Reading an antibody interface on a charged, uneven protein surface

A protein surface that mixes acidic, basic and greasy patches sets a binder a hard chemical problem. Each charge wants an opposite partner, each greasy patch wants cover, and a side chain that suits one neighbor may offend the next. The target here is a STAS/SEC14 domain-containing protein from a Verrucomicrobiota bacterium, and the binder is an antibody Fv with a heavy chain (HC) and a light chain (LC). All structures are modelled, and a computation, not an experiment, decides whether an edit is taken to strengthen, weaken or maintain binding.

Target sequence: MMNPEPIEYTLRSYPRFPRYWYYPKFRLATWHPTGVLTDAVADQIIEFIEMQEHDQDELFDRYTDFSGLTKVRLKVNHIFEIARRRRSAREPVNSAFFADQPVTLSIAKMYEGLMERAMITVRVFEKRETAAEWLDVPLQILYPPSKKK

Starting design: VH: EVQLQESGPSLVKPSQTLSLTCSVTGDSVSRKSWSWIRKFPGNKLEYMGYIHKSGYTFYHPSLKSRISITRDTSKNQYYLQLNSVTTEDTATYYCASIRLDVWGAGTTVTVSS VL: DIVLTQSPATLSVTPGDSVSLSCRASQSRNNRKHWYQQKSHESPRLLIKYVKIRNSGIPSRFSGSGSGTDFTLSINSVETEDFGMYFCQQEKYSLRTFGGGTKLEIK

Structure prediction before any mutation:
Amino acid sequence: MMNPEPIEYTLRSYPRFPRYWYYPKFRLATWHPTGVLTDAVADQIIEFIEMQEHDQDELFDRYTDFSGLTKVRLKVNHIFEIARRRRSAREPVNSAFFADQPVTLSIAKMYEGLMERAMITVRVFEKRETAAEWLDVPLQILYPPSKKK
Amino acid sequence: EVQLQESGPSLVKPSQTLSLTCSVTGDSVSRKSWSWIRKFPGNKLEYMGYIHKSGYTFYHPSLKSRISITRDTSKNQYYLQLNSVTTEDTATYYCASIRLDVWGAGTTVTVSS
Amino acid sequence: DIVLTQSPATLSVTPGDSVSLSCRASQSRNNRKHWYQQKSHESPRLLIKYVKIRNSGIPSRFSGSGSGTDFTLSINSVETEDFGMYFCQQEKYSLRTFGGGTKLEIK
């Protein structure tokens, strides 16, 4: 007997924010950057999250997928500035980072440490499966959305 | 300041459709997401479902075949429709924001012959 | 399905007592767990959101705690205005589930 059909998901994409998506059903924002992570690219994720926080009428969790990055050119001082800005958030949400390469893992772990005891709970995962379990969402939405739409 | 007010019949006969209106003031019905909740005799609360500001709806699985939640931006209202009611649908019905931090006063609906 | 089990069903106390109300979720360890108060002839009132955050305007004698599937509402020094029903609630995805309630009544 075959399994039931896959669950239909409402998915939003954003022209100003490529590789960012929002899943209303799961209250999850996802980000799948590729190429080089610079200070400017990192600022774009903060702008996206703050836009969503302003526009959404309920809390949402975050998932950042670093597996598509080829290089990290993010300055340490800029990471501290981002952490200081995000520590002022007063809403208890989960922010998962998936990192399967040494450099991206190190950066994600630094941010996790800087966010210790903040209202935003940051955790770093080396497997998508454990991130999905922690976020309590279906594994399939933690992969980049299908390019065929 | 957001305010919610339920309106509709207080008595509905079995097998009929229960239709309730929530009037929203202080915000646009299309900018927020809105819920219906009911409280049975005996103080049991049941979350019935919501309409998201995008128009997506969620319904409690036990009600999915009978429930519809819709909205009308021009009247700044959203609605509950519950088909094929029985006496077990007798309850106080509340509209509320999706965060459940703003509630209407509630309207009691009795399903009886 | 998620079931929220509240205990005790009824709690009889004297004003000034401190009490704890318990809620256990059958599954899901997320922090989307909340507490509501409902007095006679009133709508429910959000007290505690996300396990431990007081909603705006809620007196500091109310506090929340918990981990995993267990969460607790504590009322330090119950006042006469606190008597009524208390409900826990959990969200998983779109599903919101309420507990059966605890009645806080005067002894």

Residues are numbered sequentially along each chain. The target's acids D55, D57, E58, D61, E91 and D136 lie around its basic R27, with F26, L59, P92 and M119 adding nonpolar surface. Each round edits the best design so far, which at first is the starting design.

The first round makes two edits, HC S54G in CDR-H2 and LC S28R in CDR-L1. HC S54 hydrogen-bonds to target R12, and LC S28 to target D136. Can the design spare one small hydroxyl and put a positive charge near an acid?

Result: the pair is expected to hurt badly, so the best design so far stands. Neither new residue has a reliable modelled position, so the contacts cannot say why, or which edit matters more.

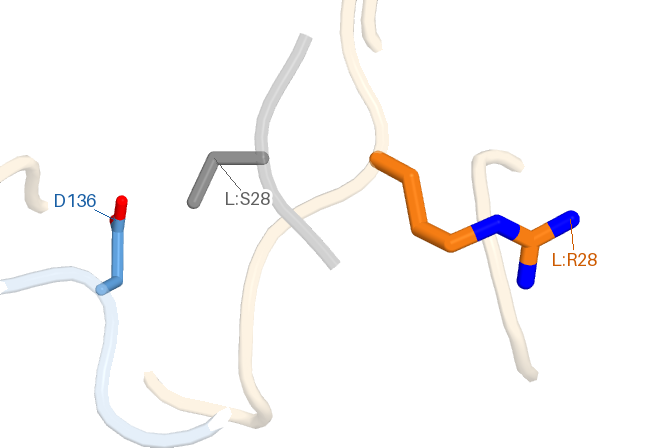
Close-up of LC S28R laid onto the earlier design's pose, with target D136 drawn; the old side chain is gray, the new one orange and the target blue. In every panel, a dashed line is a polar contact in that particular model; some don't hold up in repeat predictions, and the text doesn't count them.

The next round combines HC K32L in CDR-H1 with HC S54R. HC K32 packs against target D57, and HC S54 again bonds to target R12. What happens when one positive charge disappears and another arrives nearby?

Result: little change is expected, and neither edit is kept. HC L32 still packs against D57, while HC R54 leaves R12 for target Y9, with a hydrogen bond and packing. One set of contacts probably makes up for the other.

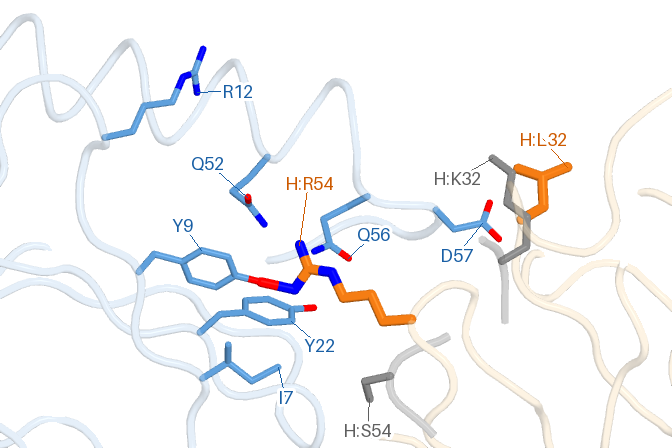
Close-up of HC S54R and HC K32L, with target I7, Y9, R12, Y22, Q52, Q56 and D57 drawn.

Now LC S28K is paired with LC S94H in CDR-L3. LC S28 bonds to target D136, and LC S94 only grazes target K25. Would lysine and histidine make more of these two places?

Result: this round is expected to hurt badly, and the best design so far is unchanged. Neither replacement can be placed with confidence. An opposite charge facing D136 is evidently no guarantee of a good fit, though the two edits cannot be separated.

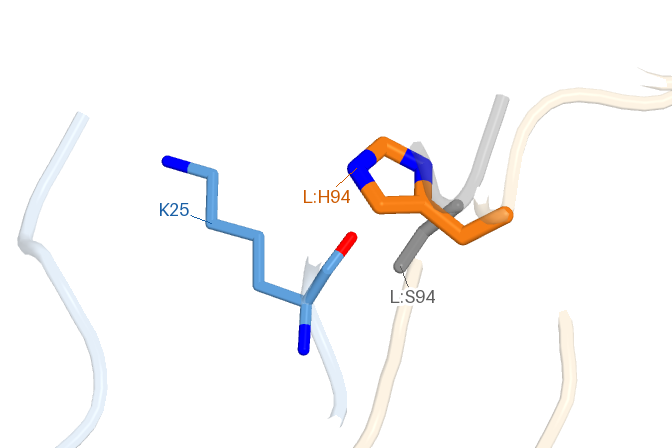
Close-up of LC S94H, with target K25 drawn.

HC K32S and LC E91D come next. HC K32 packs against target D57, and LC E91, in CDR-L3, forms a salt bridge with target R27. Is a shorter acid as good as a longer one?

Result: the two together are expected to hurt badly, and both are dropped. The new contacts are unresolved. Aspartate keeps the charge but is shorter, so it may not reach R27 as well; the loss of HC K32 could also contribute.

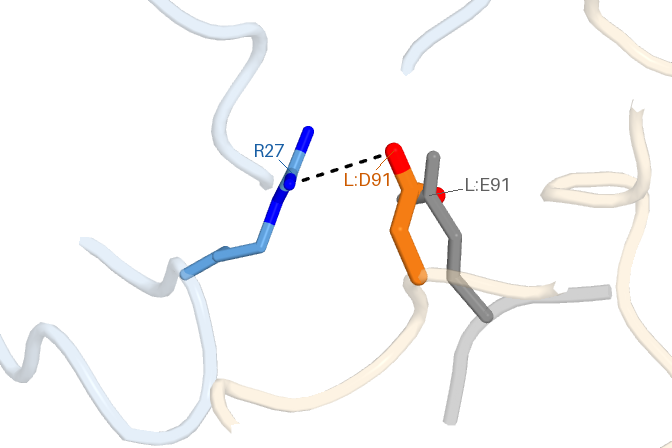
Close-up of LC E91D, with target R27 drawn.

This round edits LC R32K and LC Y93G. LC R32 pairs with target D61 but also sits against target R27, a like charge. LC Y93 covers target F26, D136 and V137 and hydrogen-bonds to the backbone of D136. Is it wise to trim both?

Result: the pair is expected to help, and both edits are carried forward. LC K32 keeps the salt bridge to D61 without the close approach to R27, and the backbone of LC G93 now hydrogen-bonds to R27. Easing the repulsion is a likely benefit, but the edits are not tested apart.

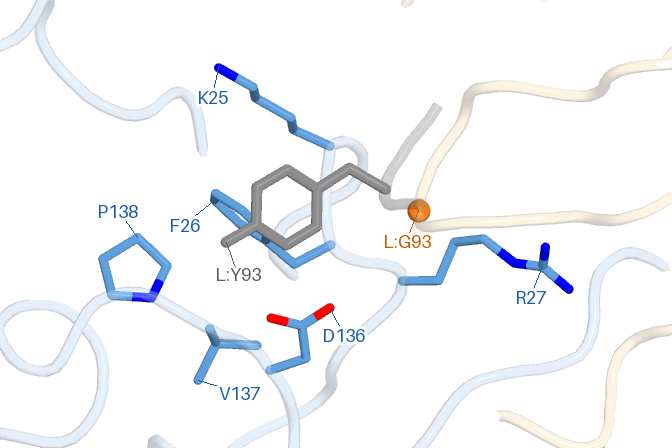
Close-up of LC Y93G, with target K25, F26, R27, D136, V137 and P138 drawn.

With those edits in place, the next are LC N31M and LC G93E. LC N31 has only a marginal contact with target P92, and LC G93 uses its backbone to bond R27. Does adding side chain here add binding?

Result: hardly any difference is expected, so the best design so far stays. LC M31 finds no lasting partner. LC E93 keeps the backbone bond but brings its negative charge near target D136, which may cancel any gain.

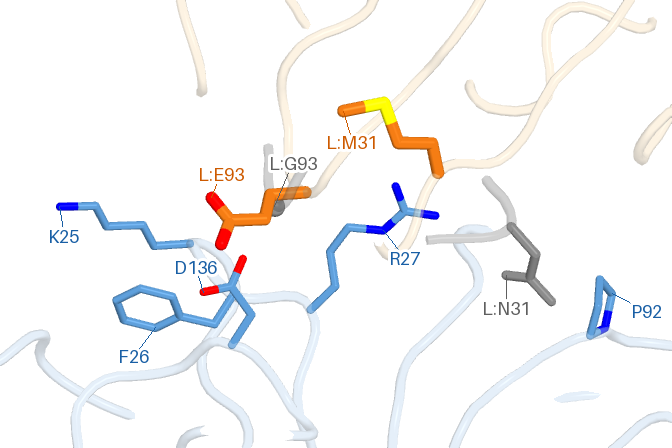
Close-up of LC G93E and LC N31M, with target K25, F26, R27, P92 and D136 drawn.

HC S33R in CDR-H1 and HC Y56E in CDR-H2 follow. HC S33 hydrogen-bonds to target D57 through both side chain and backbone, while HC Y56 packs on target P24 and K25. Could a charge at each position improve on that?

Result: these edits are expected to hurt badly, and neither is kept. No dependable position emerges for either. Arginine is far larger than serine, so it may not fit beside D57 despite its favorable charge.

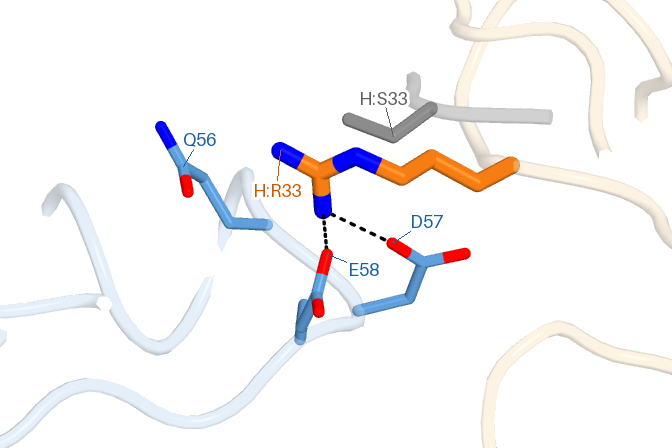
Close-up of HC S33R, with target Q56, D57 and E58 drawn.

Next are HC Y50N in CDR-H2 and HC R99Y in CDR-H3. HC Y50 packs on and hydrogen-bonds to target E58. HC R99 pairs with target E91, packs on Q56, D57 and L59, and bonds to the backbone of Q56 and D57. Can a tyrosine replace that arginine while asparagine replaces the other tyrosine?

Result: the combination is expected to hurt, and the best design so far holds. HC N50 has no steady contact. HC Y99 still packs and hydrogen-bonds along D57, E58 and L59, but it is uncharged and cannot form the salt bridge to E91, a plausible part of the cost.

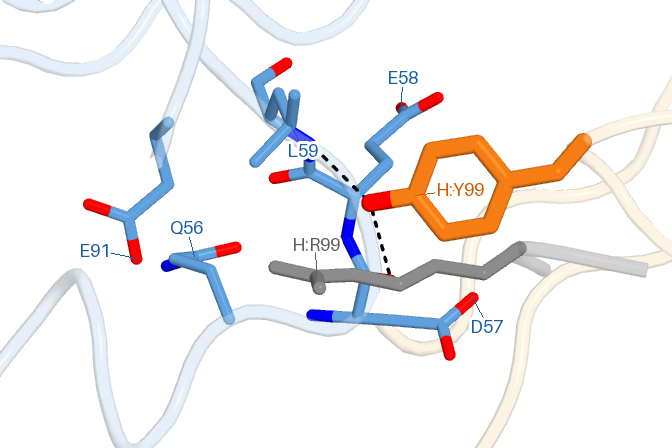
Close-up of HC R99Y, with target Q56, D57, E58, L59 and E91 drawn.

HC S33K now joins LC Y50W in CDR-L2. HC S33 makes its two kinds of hydrogen bond to target D57, and LC Y50 packs on target L59 and P92. Do a longer basic residue and a larger aromatic ring do better?

Result: they are expected to hurt badly, and both are rejected. Yet LC W50 still packs on L59 and P92, and HC K33 gains a salt bridge with target E58 while keeping its backbone bond to D57. The listed contacts do not explain so large a loss.

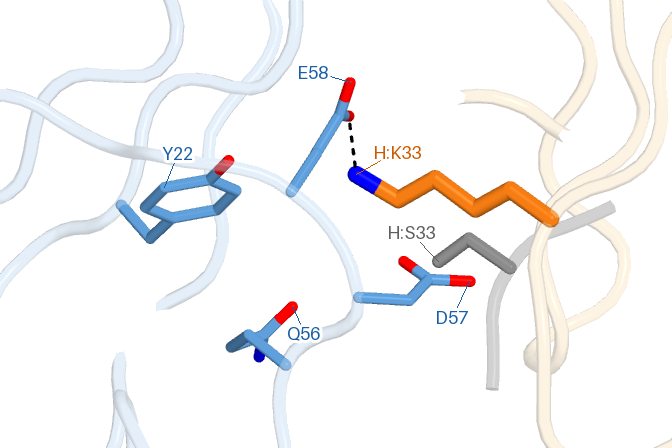
Close-up of HC S33K, with target Y22, Q56, D57 and E58 drawn.

HC Y56M is tried with LC G93E. HC Y56 packs on target P24 and K25, and LC G93 bonds to R27 through its backbone. Is a flexible, greasy side chain a fair exchange for an aromatic one?

Result: this pair is expected to hurt, so nothing is carried forward. HC M56 makes no steady contact, while LC E93 packs on target K25 and F26. Losing the tyrosine's packing is a reasonable suspect, since LC G93E made little difference alongside LC N31M, but it is not isolated.

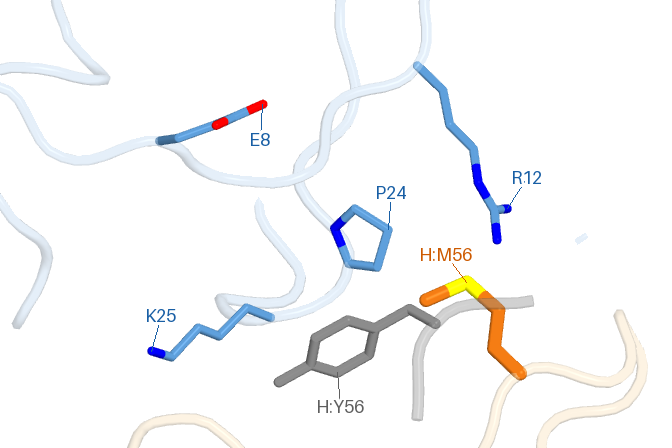
Close-up of HC Y56M, with target E8, R12, P24 and K25 drawn.

HC F58V in CDR-H2 and HC I98T in CDR-H3 both replace a side chain with a smaller one. HC F58 has no steady partner, and HC I98 packs on target D57 and E58. Is bulk being wasted here, or is it needed?

Result: the two are expected to help, and both join the best design so far. HC V58 now packs on target K25, and HC T98 still packs on D57 and E58. Threonine's polarity probably suits those acids better than isoleucine does, though the gain belongs to the pair.

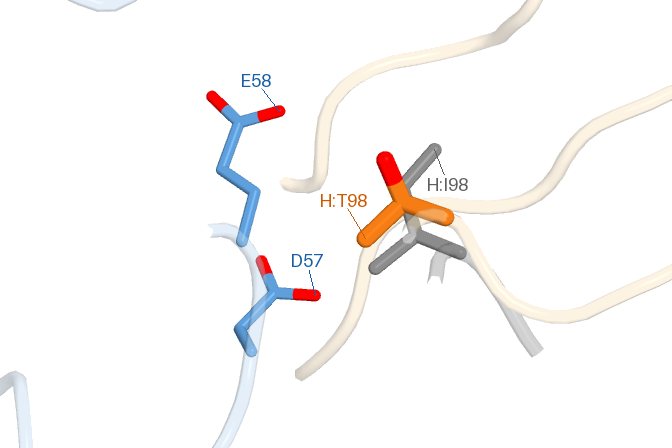
Close-up of HC I98T, with target D57 and E58 drawn.

From this new best, the edits are HC Y50M and LC I53V, the latter in CDR-L2. HC Y50 hydrogen-bonds to target E58 and to the backbone of P24, and packs on E58. LC I53 packs on target P92 and M119. How much do these shapes matter?

Result: the round is expected to hurt, and the best design so far remains. HC M50 only skims E58, and LC V53 loses its steady contact. Methionine lacks the tyrosine's hydroxyl, which may explain the missing hydrogen bonds.

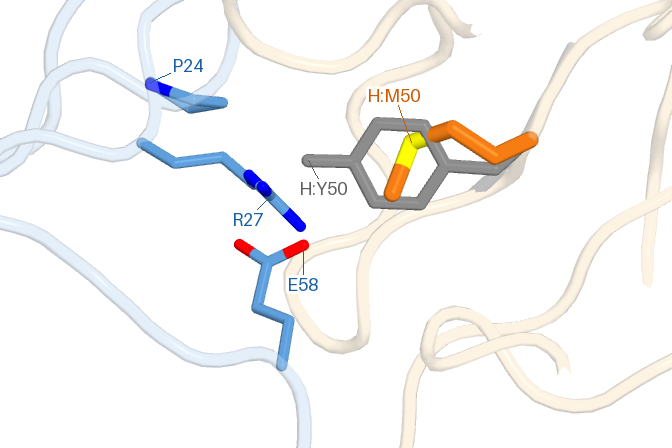
Close-up of HC Y50M, with target P24, R27 and E58 drawn.

LC S28H and LC K32H put two histidines in CDR-L1. LC S28 now has only a slight contact with target D136, and LC K32 forms a salt bridge with target D61. Can histidine do lysine's job?

Result: the change is expected to hurt, and both edits are left out. LC H28 touches D136 as lightly as before. LC H32 bonds to the backbone of target P92 instead of pairing with D61; histidine is often uncharged, a likely handicap beside an acid.

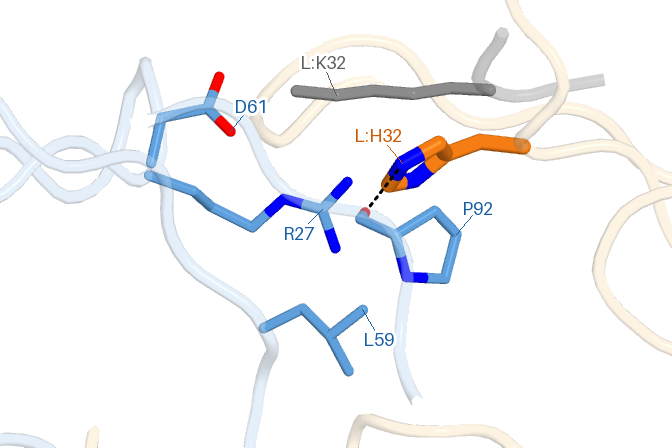
Close-up of LC K32H, with target R27, L59, D61 and P92 drawn.

HC S33H and HC R99Y come together. HC S33 bonds to target D57, and HC R99 pairs with target E91, packs on Q56 and L59, and bonds to the backbone of D57. Might two ring-bearing side chains settle among these acids?

Result: they are expected to hurt badly, and the best design so far is kept. Neither has a trustworthy position. Histidine's greater size at HC 33 and the loss of arginine's charge at HC 99 could each contribute.

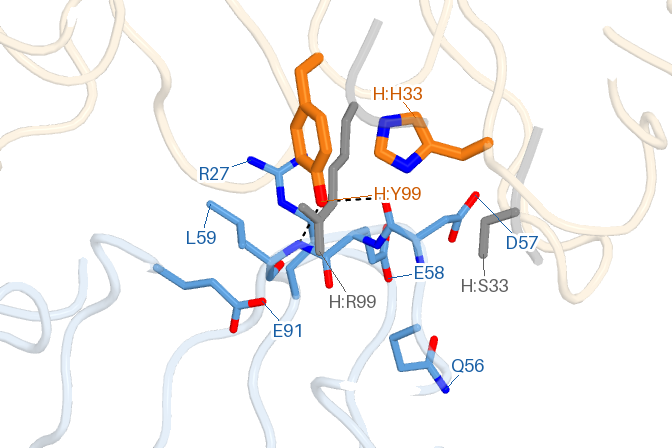
Close-up of HC R99Y and HC S33H, with target R27, Q56, D57, E58, L59 and E91 drawn.

LC I53P and LC S94P place prolines in two light-chain loops. LC I53 packs on target P92 and M119. LC S94 now packs on target K25 and R27 and hydrogen-bonds with P24, K25 and R27, partly through its own backbone. Will a rigid residue hold these contacts?

Result: the prolines are expected to hurt badly, and neither is adopted. LC P53 keeps only M119, and LC P94 packs on K25 and F26 without any of the hydrogen bonds. Proline cannot hydrogen-bond as serine does, which probably matters here.

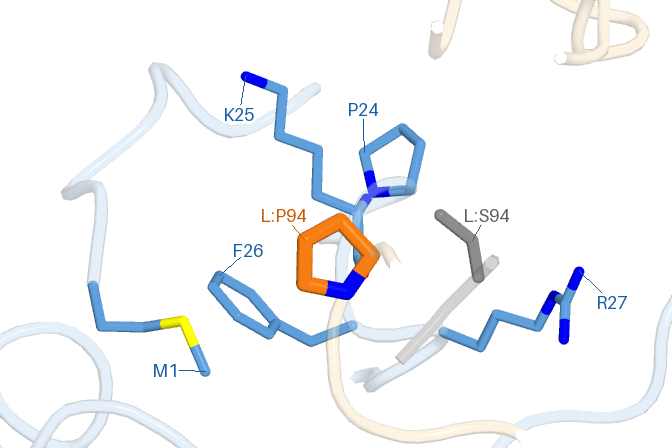
Close-up of LC S94P, with target M1, P24, K25, F26 and R27 drawn.

The overall best is therefore the design carrying LC R32K, LC Y93G, HC F58V and HC I98T. It is predicted to bind far better than the starting design.

Final design: VH: EVQLQESGPSLVKPSQTLSLTCSVTGDSVSRKSWSWIRKFPGNKLEYMGYIHKSGYTVYHPSLKSRISITRDTSKNQYYLQLNSVTTEDTATYYCASTRLDVWGAGTTVTVSS VL: DIVLTQSPATLSVTPGDSVSLSCRASQSRNNKKHWYQQKSHESPRLLIKYVKIRNSGIPSRFSGSGSGTDFTLSINSVETEDFGMYFCQQEKGSLRTFGGGTKLEIK

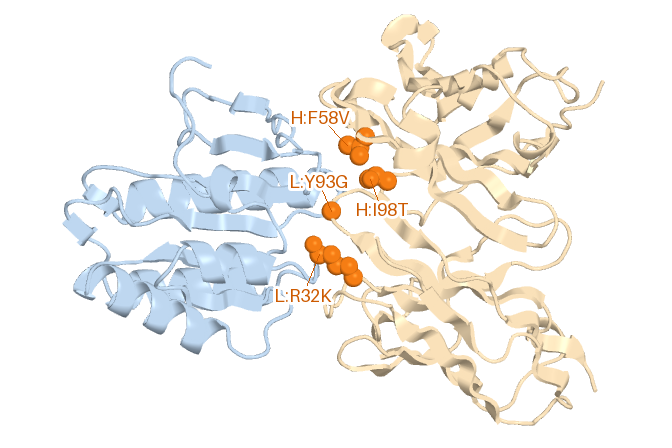
The whole final complex, with the target pale blue, the binder pale orange and the side chains that differ from the start shown as orange spheres.

What does this target want from a binder? The predictions favor a small serine at HC 33 against D57: arginine, lysine and histidine all fare badly there, each alongside another edit. They favor tyrosine at HC 50 and HC 56, for E58 and P24, and arginine at HC 99, to pair with E91. On the light chain, they favor glutamate at 91 for R27, lysine at 32 for D61, isoleucine at 53 for P92 and M119, and serine at 94 for hydrogen bonds around K25 and R27. Small residues at HC 58, HC 98 and LC 93 belong to the pairs expected to help. HC 54 and LC 31 look more tolerant, since each accepts a larger side chain in a pair that changes little. What to avoid is bulk beside D57, basic residues at LC 28, proline at LC 53 and LC 94, and the assumption that an opposite charge always helps. Every round changes two residues, so these remain leanings about single positions, not proofs.